# Side-chain edits in a minibinder against a PaREP1 domain protein

The target is the PaREP1 domain containing protein from Thermoproteaceae.

Target sequence: MPLCSKWESLITWAEKGGNSYKALEFREKLVECIVYTATEKVKKKKLDEAEELLKYGKEVAKKFNIEELNFHIALLEKEISKIRQRRAQAQTK

Starting binder sequence: SNHLSNMSEAEVAALVRLIKRMIKKAKKSKSEKAQDATMDVVEKYVDAIPDEALNRLGDMLSDAIDVISQ

Predicted structure:
């Protein structure tokens, strides 16, 4: 089960109940969880774990139409790419 | 040590059952205010449960929400 997926169940609940305000609040919690957790994994150089979570984030953004999440994912993917490029350069002599 | 980061599977399951009971009670009221208040409390409980502990219980939470939100 993906990290942060606890929030997507709550989005579904609020949407089925017609409560757009709570659906937005749960969506913000899901975005917060994904972005914070992926950021922490990038800081700890756990890049594969961060990419796996961001892949889940893309699926969630499509499922719930969460445009702001795609923006945060793109920024984090760029940061991951920079780190991988530095690692690749450090490995070449 | 952070007690919330060390919740046992049994403690998480008990909290999920509590969430299920709260949602059922809010549904019976049919009050929009009661449902909103329940969602606020559920949000705080779900936020407190570590993701690692929830991975074993993910289907339980989804199932509880699906049954109740019908």
């Amino acid at each position: 089960m993906p990290l942060c997926s606890k929030w997507e169940s709550l989005i579904t609940w609020a949407e089925k109940g017609g409560n757009s305000y709570k659906a937005l609040e749960f969506r913000e919690k899901l975005v917060e969880c994904i972005v914070y957790t992926a950021t922490e994994k990038v800081k700890k150089k756990k890049l594969d774990e961060a990419e796996e979570l961001l892949k889940y984030g893309k699926e969630v953004a499509k499922k719930f139409n969460i445009e702001e999440l795609n923006f945060h994912i793109a920024l984090l993917e760029k940061e991951i790419s920079k780190i991988r490029q530095r690692r690749a350069q450090a490995q070449t002599k | 040590s952070n007690h919330l980061s060390n919740m046992s599977e049994a403690e998480v399951a008990a909290l999920v059952r509590l969430i299920k009971r709260m949602i059922k009670k809010a549904k019976k009221s049919k009050s929009e205010k009661a449902q909103d208040a329940t969602m606020d409390v559920v949000e705080k409980y779900v936020d407190a449960i570590p993701d690692e502990a929830l991975n074993r219980l993910g289907d339980m939470l989804s199932d509880a929400i699906d049954v109740i939100s019908q």

All structures and outcomes described here are computed predictions, not experimental measurements.

## Helix 2 and helix 4

M39W is predicted to bind more weakly than the starting design. Met39, in the binder's second helix, lies against target Trp13 and Ala14. The variant cannot be placed reliably, perhaps because a rigid indole fits poorly where flexible methionine sat.

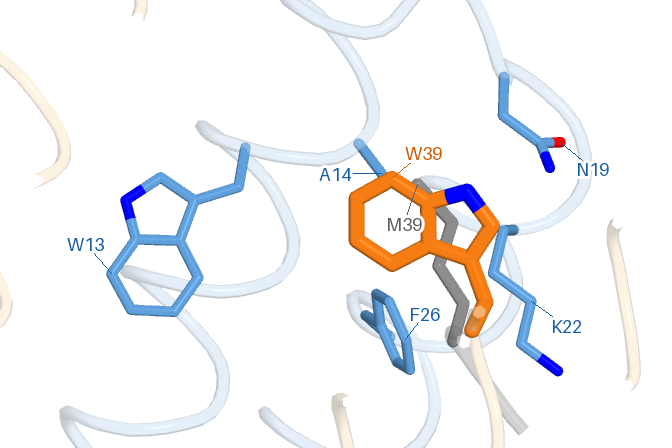
M39W, with the old side chain gray, the new one orange, and target residues including Trp13, Ala14 and Phe26 blue. In every panel, a dashed line is a polar contact in that particular model; a bond that most other predictions lack is treated as absent in the text.

With V42Y, computed binding goes down, and the starting design remains the incumbent. Binder Val42, also in helix 2, touches target Leu10. Tyrosine gives no dependable pose, which suggests limited room here.

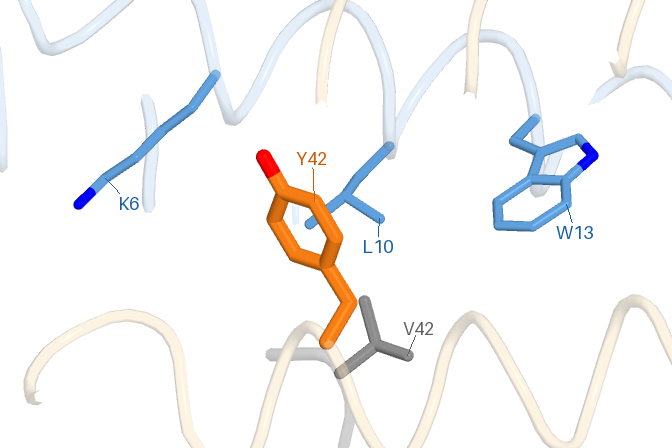
V42Y beside target Lys6, Leu10 and Trp13.

E32K/L61G is predicted to bind far more tightly and becomes the incumbent. Neither original residue makes a steady target contact. Lys32, in helix 2, only grazes target Gly18 and Asn19, and Gly61, in helix 4, still has no steady partner.

The binder shifts, however. Its Asp51 and Asn55 gain hydrogen bonds to the backbones of target Cys4 and Met1, respectively. Its Ile65 moves from target Trp13 to Lys6, and its Asp66 loses a salt bridge to target Lys16. The edited residues' own contacts do not explain the gain, and neither edit can be credited alone.

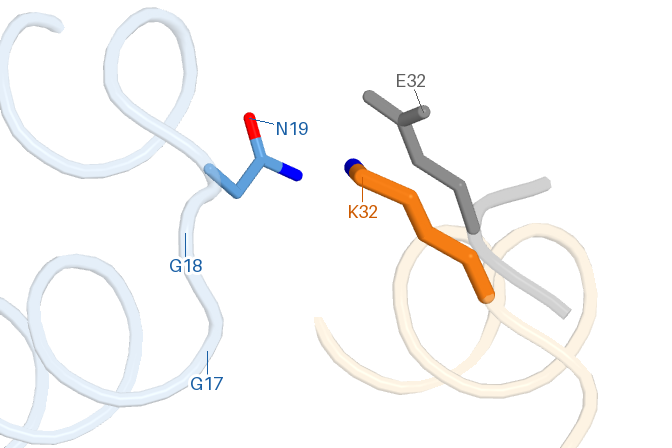
E32K with target Gly17, Gly18 and Asn19.

Computed binding falls sharply with K27W/S69Y. In helix 1, Trp27 rests on target Trp13, which lysine only brushed. In helix 4, Tyr69 loses serine's contact with target Ser9 and its backbone hydrogen bond to Lys16. The pose shifts, adding a hydrogen bond from binder Asn55 to target Ser9 but breaking salt bridges from binder Glu43 and Asp47 to target Lys22 and Lys29. These losses may outweigh the new aromatic contact.

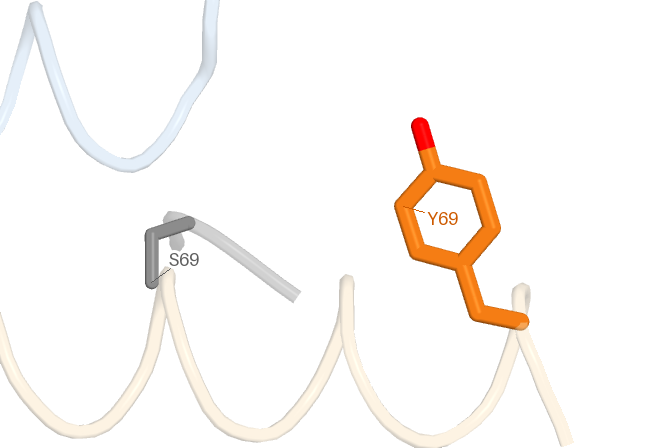
S69Y, with the old binder overlaid on the new pose and no target residue near enough to draw.

I65L raises computed binding and is carried forward. In helix 4, Ile65 touched target Lys6 and made a backbone hydrogen bond to Ser9, whereas leucine nestles against Met1, Lys6 and Ser9. Binder Asn55 also settles against target Met1, although binder Val46 leaves target Trp7. Branching farther from the backbone may let leucine fit this surface better.

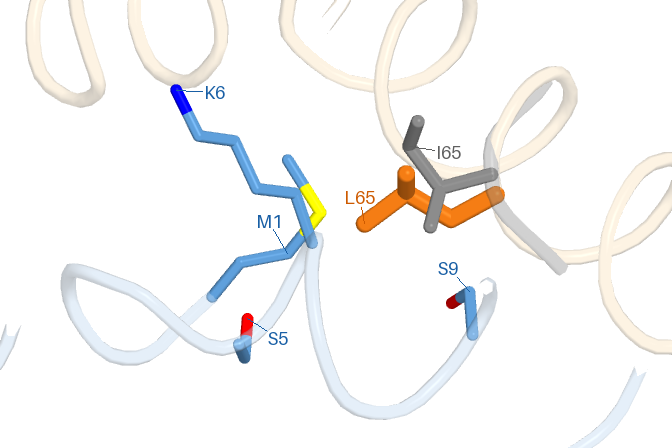
I65L among target Met1, Ser5, Lys6 and Ser9.

## Around target Trp13 and the amino terminus

T38W/N55G is predicted to bind much more weakly. Binder Thr38, in helix 2, lay against target Trp13, while Asn55, in helix 3, held target Met1 through packing and a hydrogen bond. No reliable pose emerges. Crowding by tryptophan, loss of the amide or glycine's loosening of the helix could each contribute.

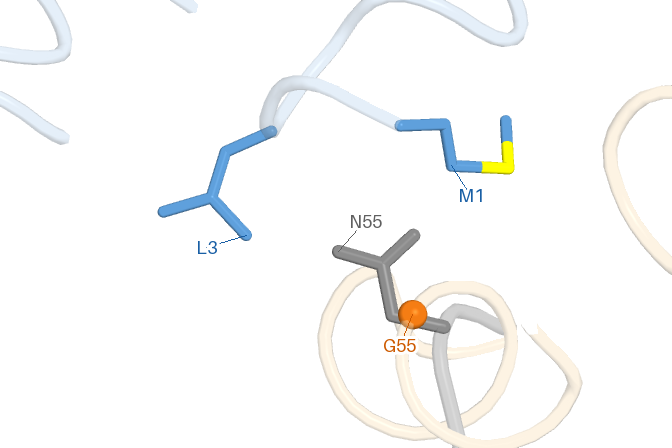
N55G with target Met1 and Leu3.

For I68Y, computed binding goes down. Ile68, in helix 4, covers target Ser9, Leu10 and Trp13, while tyrosine reaches along the target helix to Thr12, Trp13 and Lys16. Despite gains elsewhere, binder Leu65 and Ser69 lose target Ser9, and binder Lys27 loses Trp13. The larger ring may unseat helix 4.

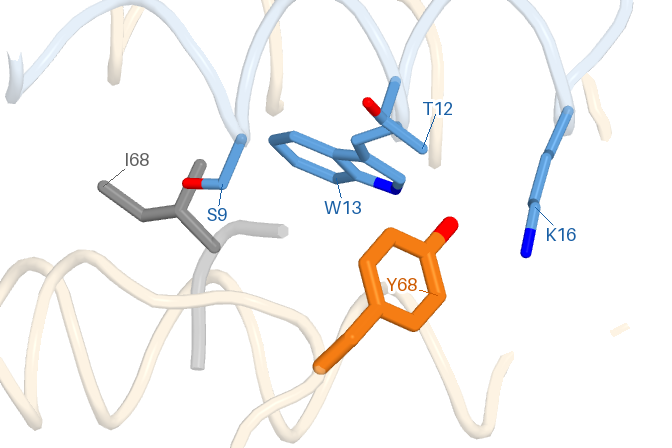
I68Y with target Ser9, Thr12, Trp13 and Lys16, the old binder overlaid on the new pose.

D36T/M39L lowers computed binding steeply. In the incumbent's helix 2, Asp36 hydrogen-bonds to target Asn19, and Met39 sits among target Trp13, Ala14, Lys22 and Phe26. The variant has no trustworthy pose. Threonine may miss the hydrogen bond, or branched leucine may fit the pocket poorly.

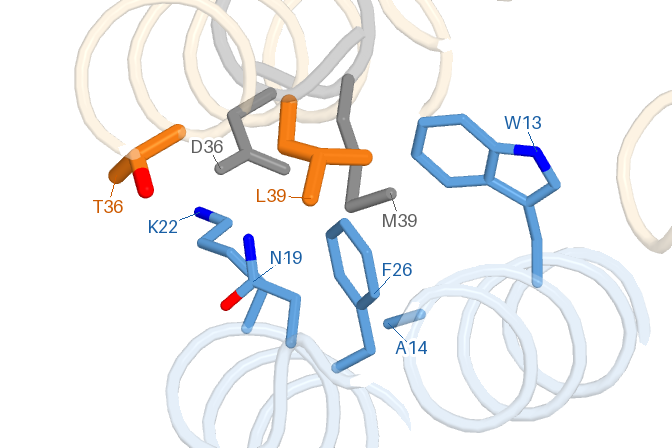
D36T/M39L with target Trp13, Ala14, Asn19, Lys22 and Phe26.

## The target surface from Met1 to Thr12

V46L is predicted to bind more tightly and joins E32K/L61G/I65L in the incumbent. At this helix 2 position, both residues touch target Lys6 and Leu10 and make a backbone hydrogen bond to Lys6. The unchanged contacts leave the gain unexplained, though leucine may fill the space more completely.

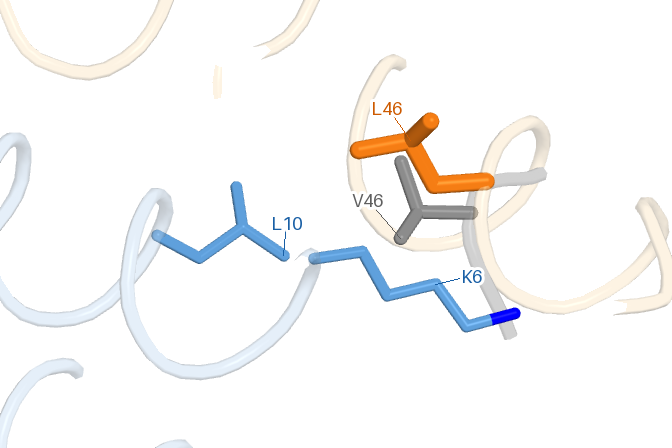
V46L beside target Lys6 and Leu10.

S69A leaves computed binding about the same and is not kept. Like serine, alanine at this end of helix 4 touches target Ser9 and Thr12 and makes the backbone hydrogen bond to Lys16. The hydroxyl therefore appears dispensable.

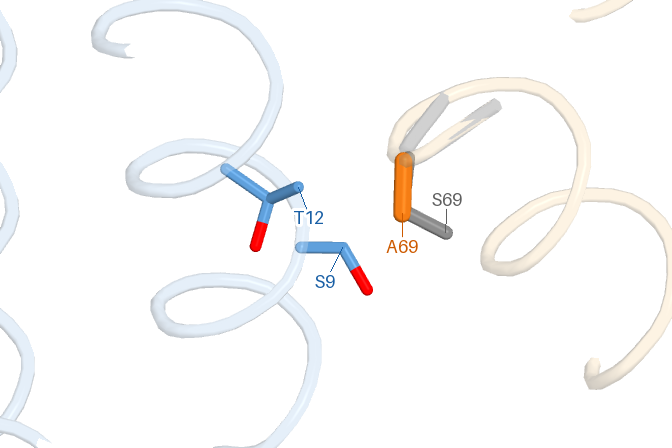
S69A beside target Ser9 and Thr12.

L54P is predicted to bind far more weakly. Binder Leu54, in helix 3, leans on target Met1, and the variant cannot be positioned with confidence. Proline lacks a backbone amide hydrogen and probably distorts the helix that also presents Asp51 and Asn55.

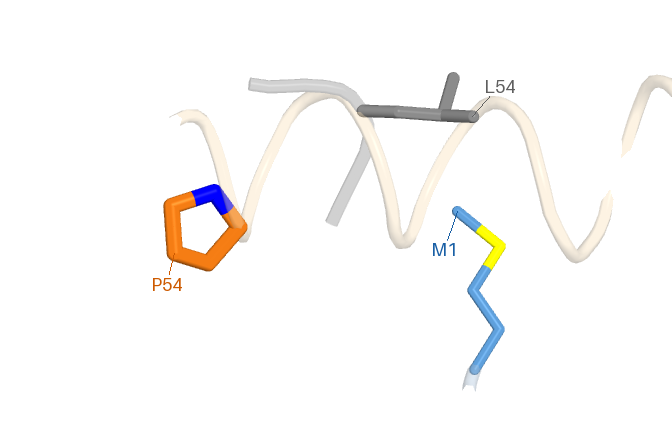
L54P with target Met1, the variant overlaid on the earlier design's pose.

Computed binding drops greatly with N55D/L65F. Binder Asp55 only skims target Met1 and Leu3, losing the hydrogen bond to the Met1 backbone, plausibly because a carboxylate cannot donate one. Phe65 keeps target Met1 and Lys6 but gives up leucine's contacts with Ser5 and Ser9. Binder Ser69 also leaves target Ser9 and Thr12. Either edit could be responsible.

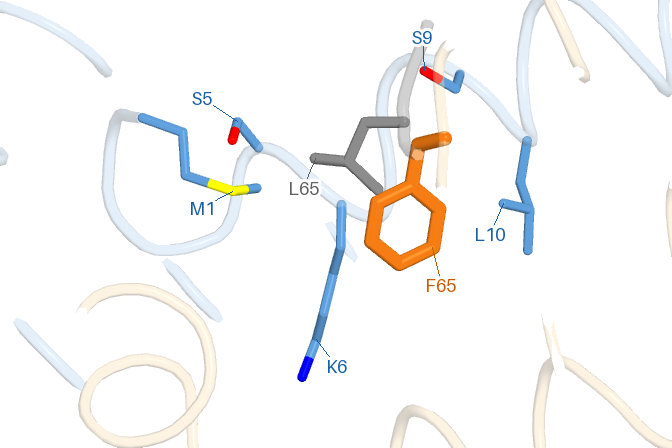
L65F with target Met1, Ser5, Lys6, Ser9 and Leu10.

L65K is also predicted to bind much more weakly. Where leucine spanned target Met1, Ser5, Lys6 and Ser9, lysine scarcely reaches Met1, and binder Ser69 again loses its packing. A salt bridge from binder Asp47 to target Lys29 does not compensate. A positive charge probably suits this snug site near target Lys6 poorly.

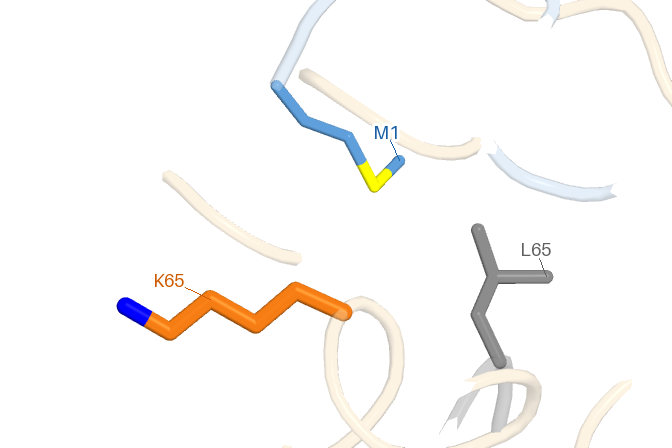
L65K with target Met1, the old binder overlaid on the new pose.

## The target-facing side of helix 2

With L46K, computed binding goes down sharply. Binder Lys46 meets target Trp7 instead of Lys6 and Leu10, and the backbone hydrogen bond disappears. The binder shifts, forming other contacts but losing the bond from its Asp36 to target Asn19. The cost of burying a charge beside target Lys6 may drive this movement.

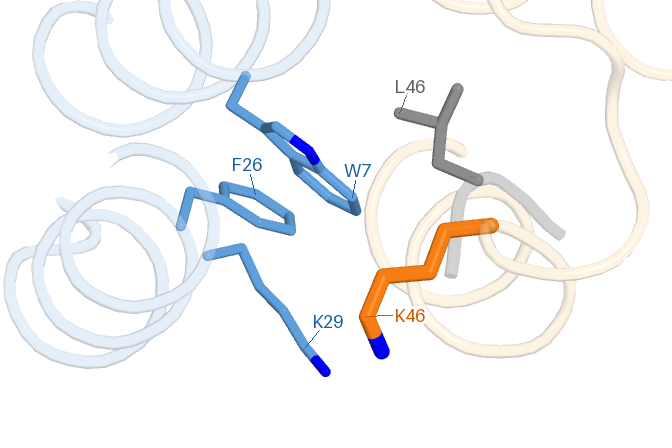
L46K with target Trp7, Phe26 and Lys29, the old binder overlaid on the new pose.

M39R is predicted to bind far more weakly. No convincing pose remains once arginine replaces the methionine lodged among target Trp13, Ala14, Lys22 and Phe26. This largely nonpolar pocket, edged by lysine, seems unsuited to a bulky cation.

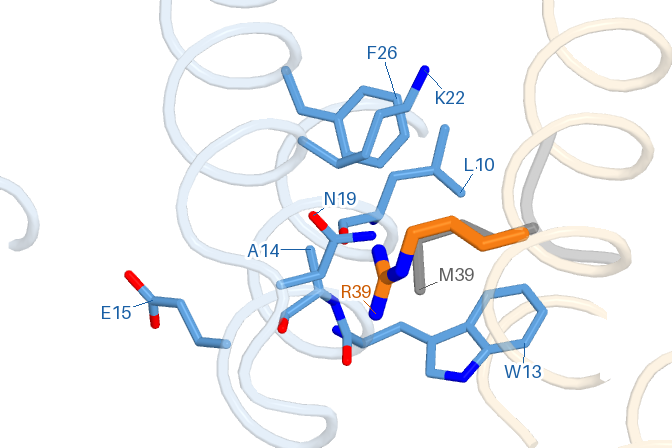
M39R with target residues including Trp13, Ala14, Lys22 and Phe26, the variant overlaid on the earlier design's pose.

E43I brings a large fall in computed binding. Binder Glu43 lies against target Trp7 and Phe26 and forms a salt bridge with Lys22, although target Glu25 is close. Isoleucine touches Trp13 and Phe26 but cannot form the bridge. Binder Ile23 and Lys27 also lose target Trp13, and binder Asp36 loses Asn19. The salt bridge appears to matter more than any repulsion from Glu25.

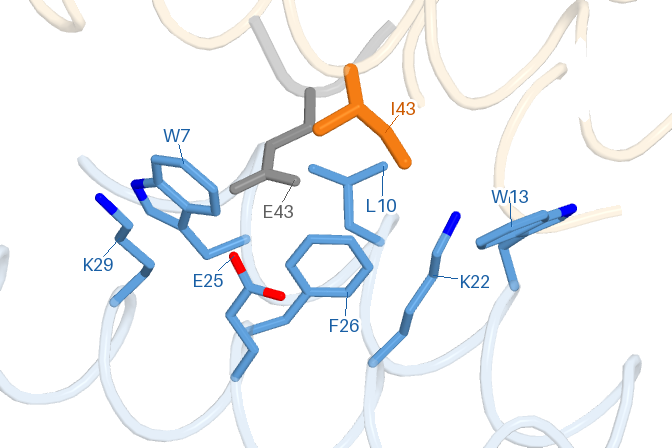
E43I with target residues including Trp7, Trp13, Lys22, Glu25 and Phe26.

## The interface as a whole

The best design carries E32K/V46L/L61G/I65L and is predicted to bind far more tightly than the start.

Final binder sequence: SNHLSNMSEAEVAALVRLIKRMIKKAKKSKSKKAQDATMDVVEKYLDAIPDEALNRLGDMGSDALDVISQ

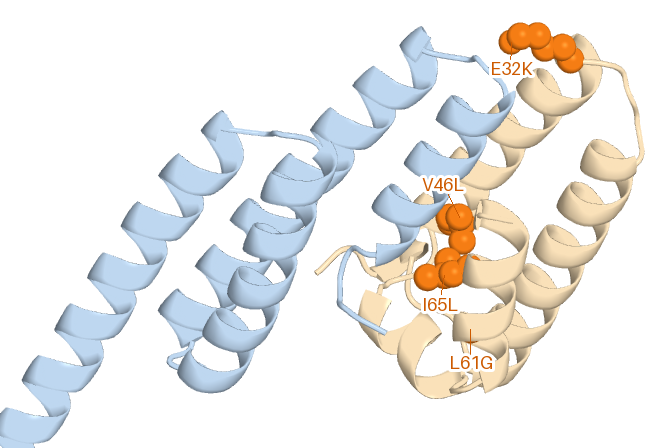
The final complex, with the target pale blue, the binder pale orange, and side chains that differ from the start as orange spheres.

The predictions favor a binder that covers target Lys6, Ser9, Leu10, Trp13 and Phe26 with moderately sized nonpolar side chains: methionine at 39, valine at 42, leucine at 46 and 65, and isoleucine at 68. Position 69 accepts a small residue, either serine or alanine. Lys32 and Gly61 are favored as a pair, for reasons that remain unclear.

Polar contacts frame this modelled core. Binder Asp40 and Glu43 pair with target Lys22, binder Asp36 bonds to target Asn19, and helix 3 uses Asp51 and Asn55 to hold target Lys6 and the amino-terminal backbone.

The predictions argue against the aromatic replacements tried at 39, 42 and 68, positive charge at 39, 46 or 65, proline at 54, and trading the Glu43 salt bridge for nonpolar contact.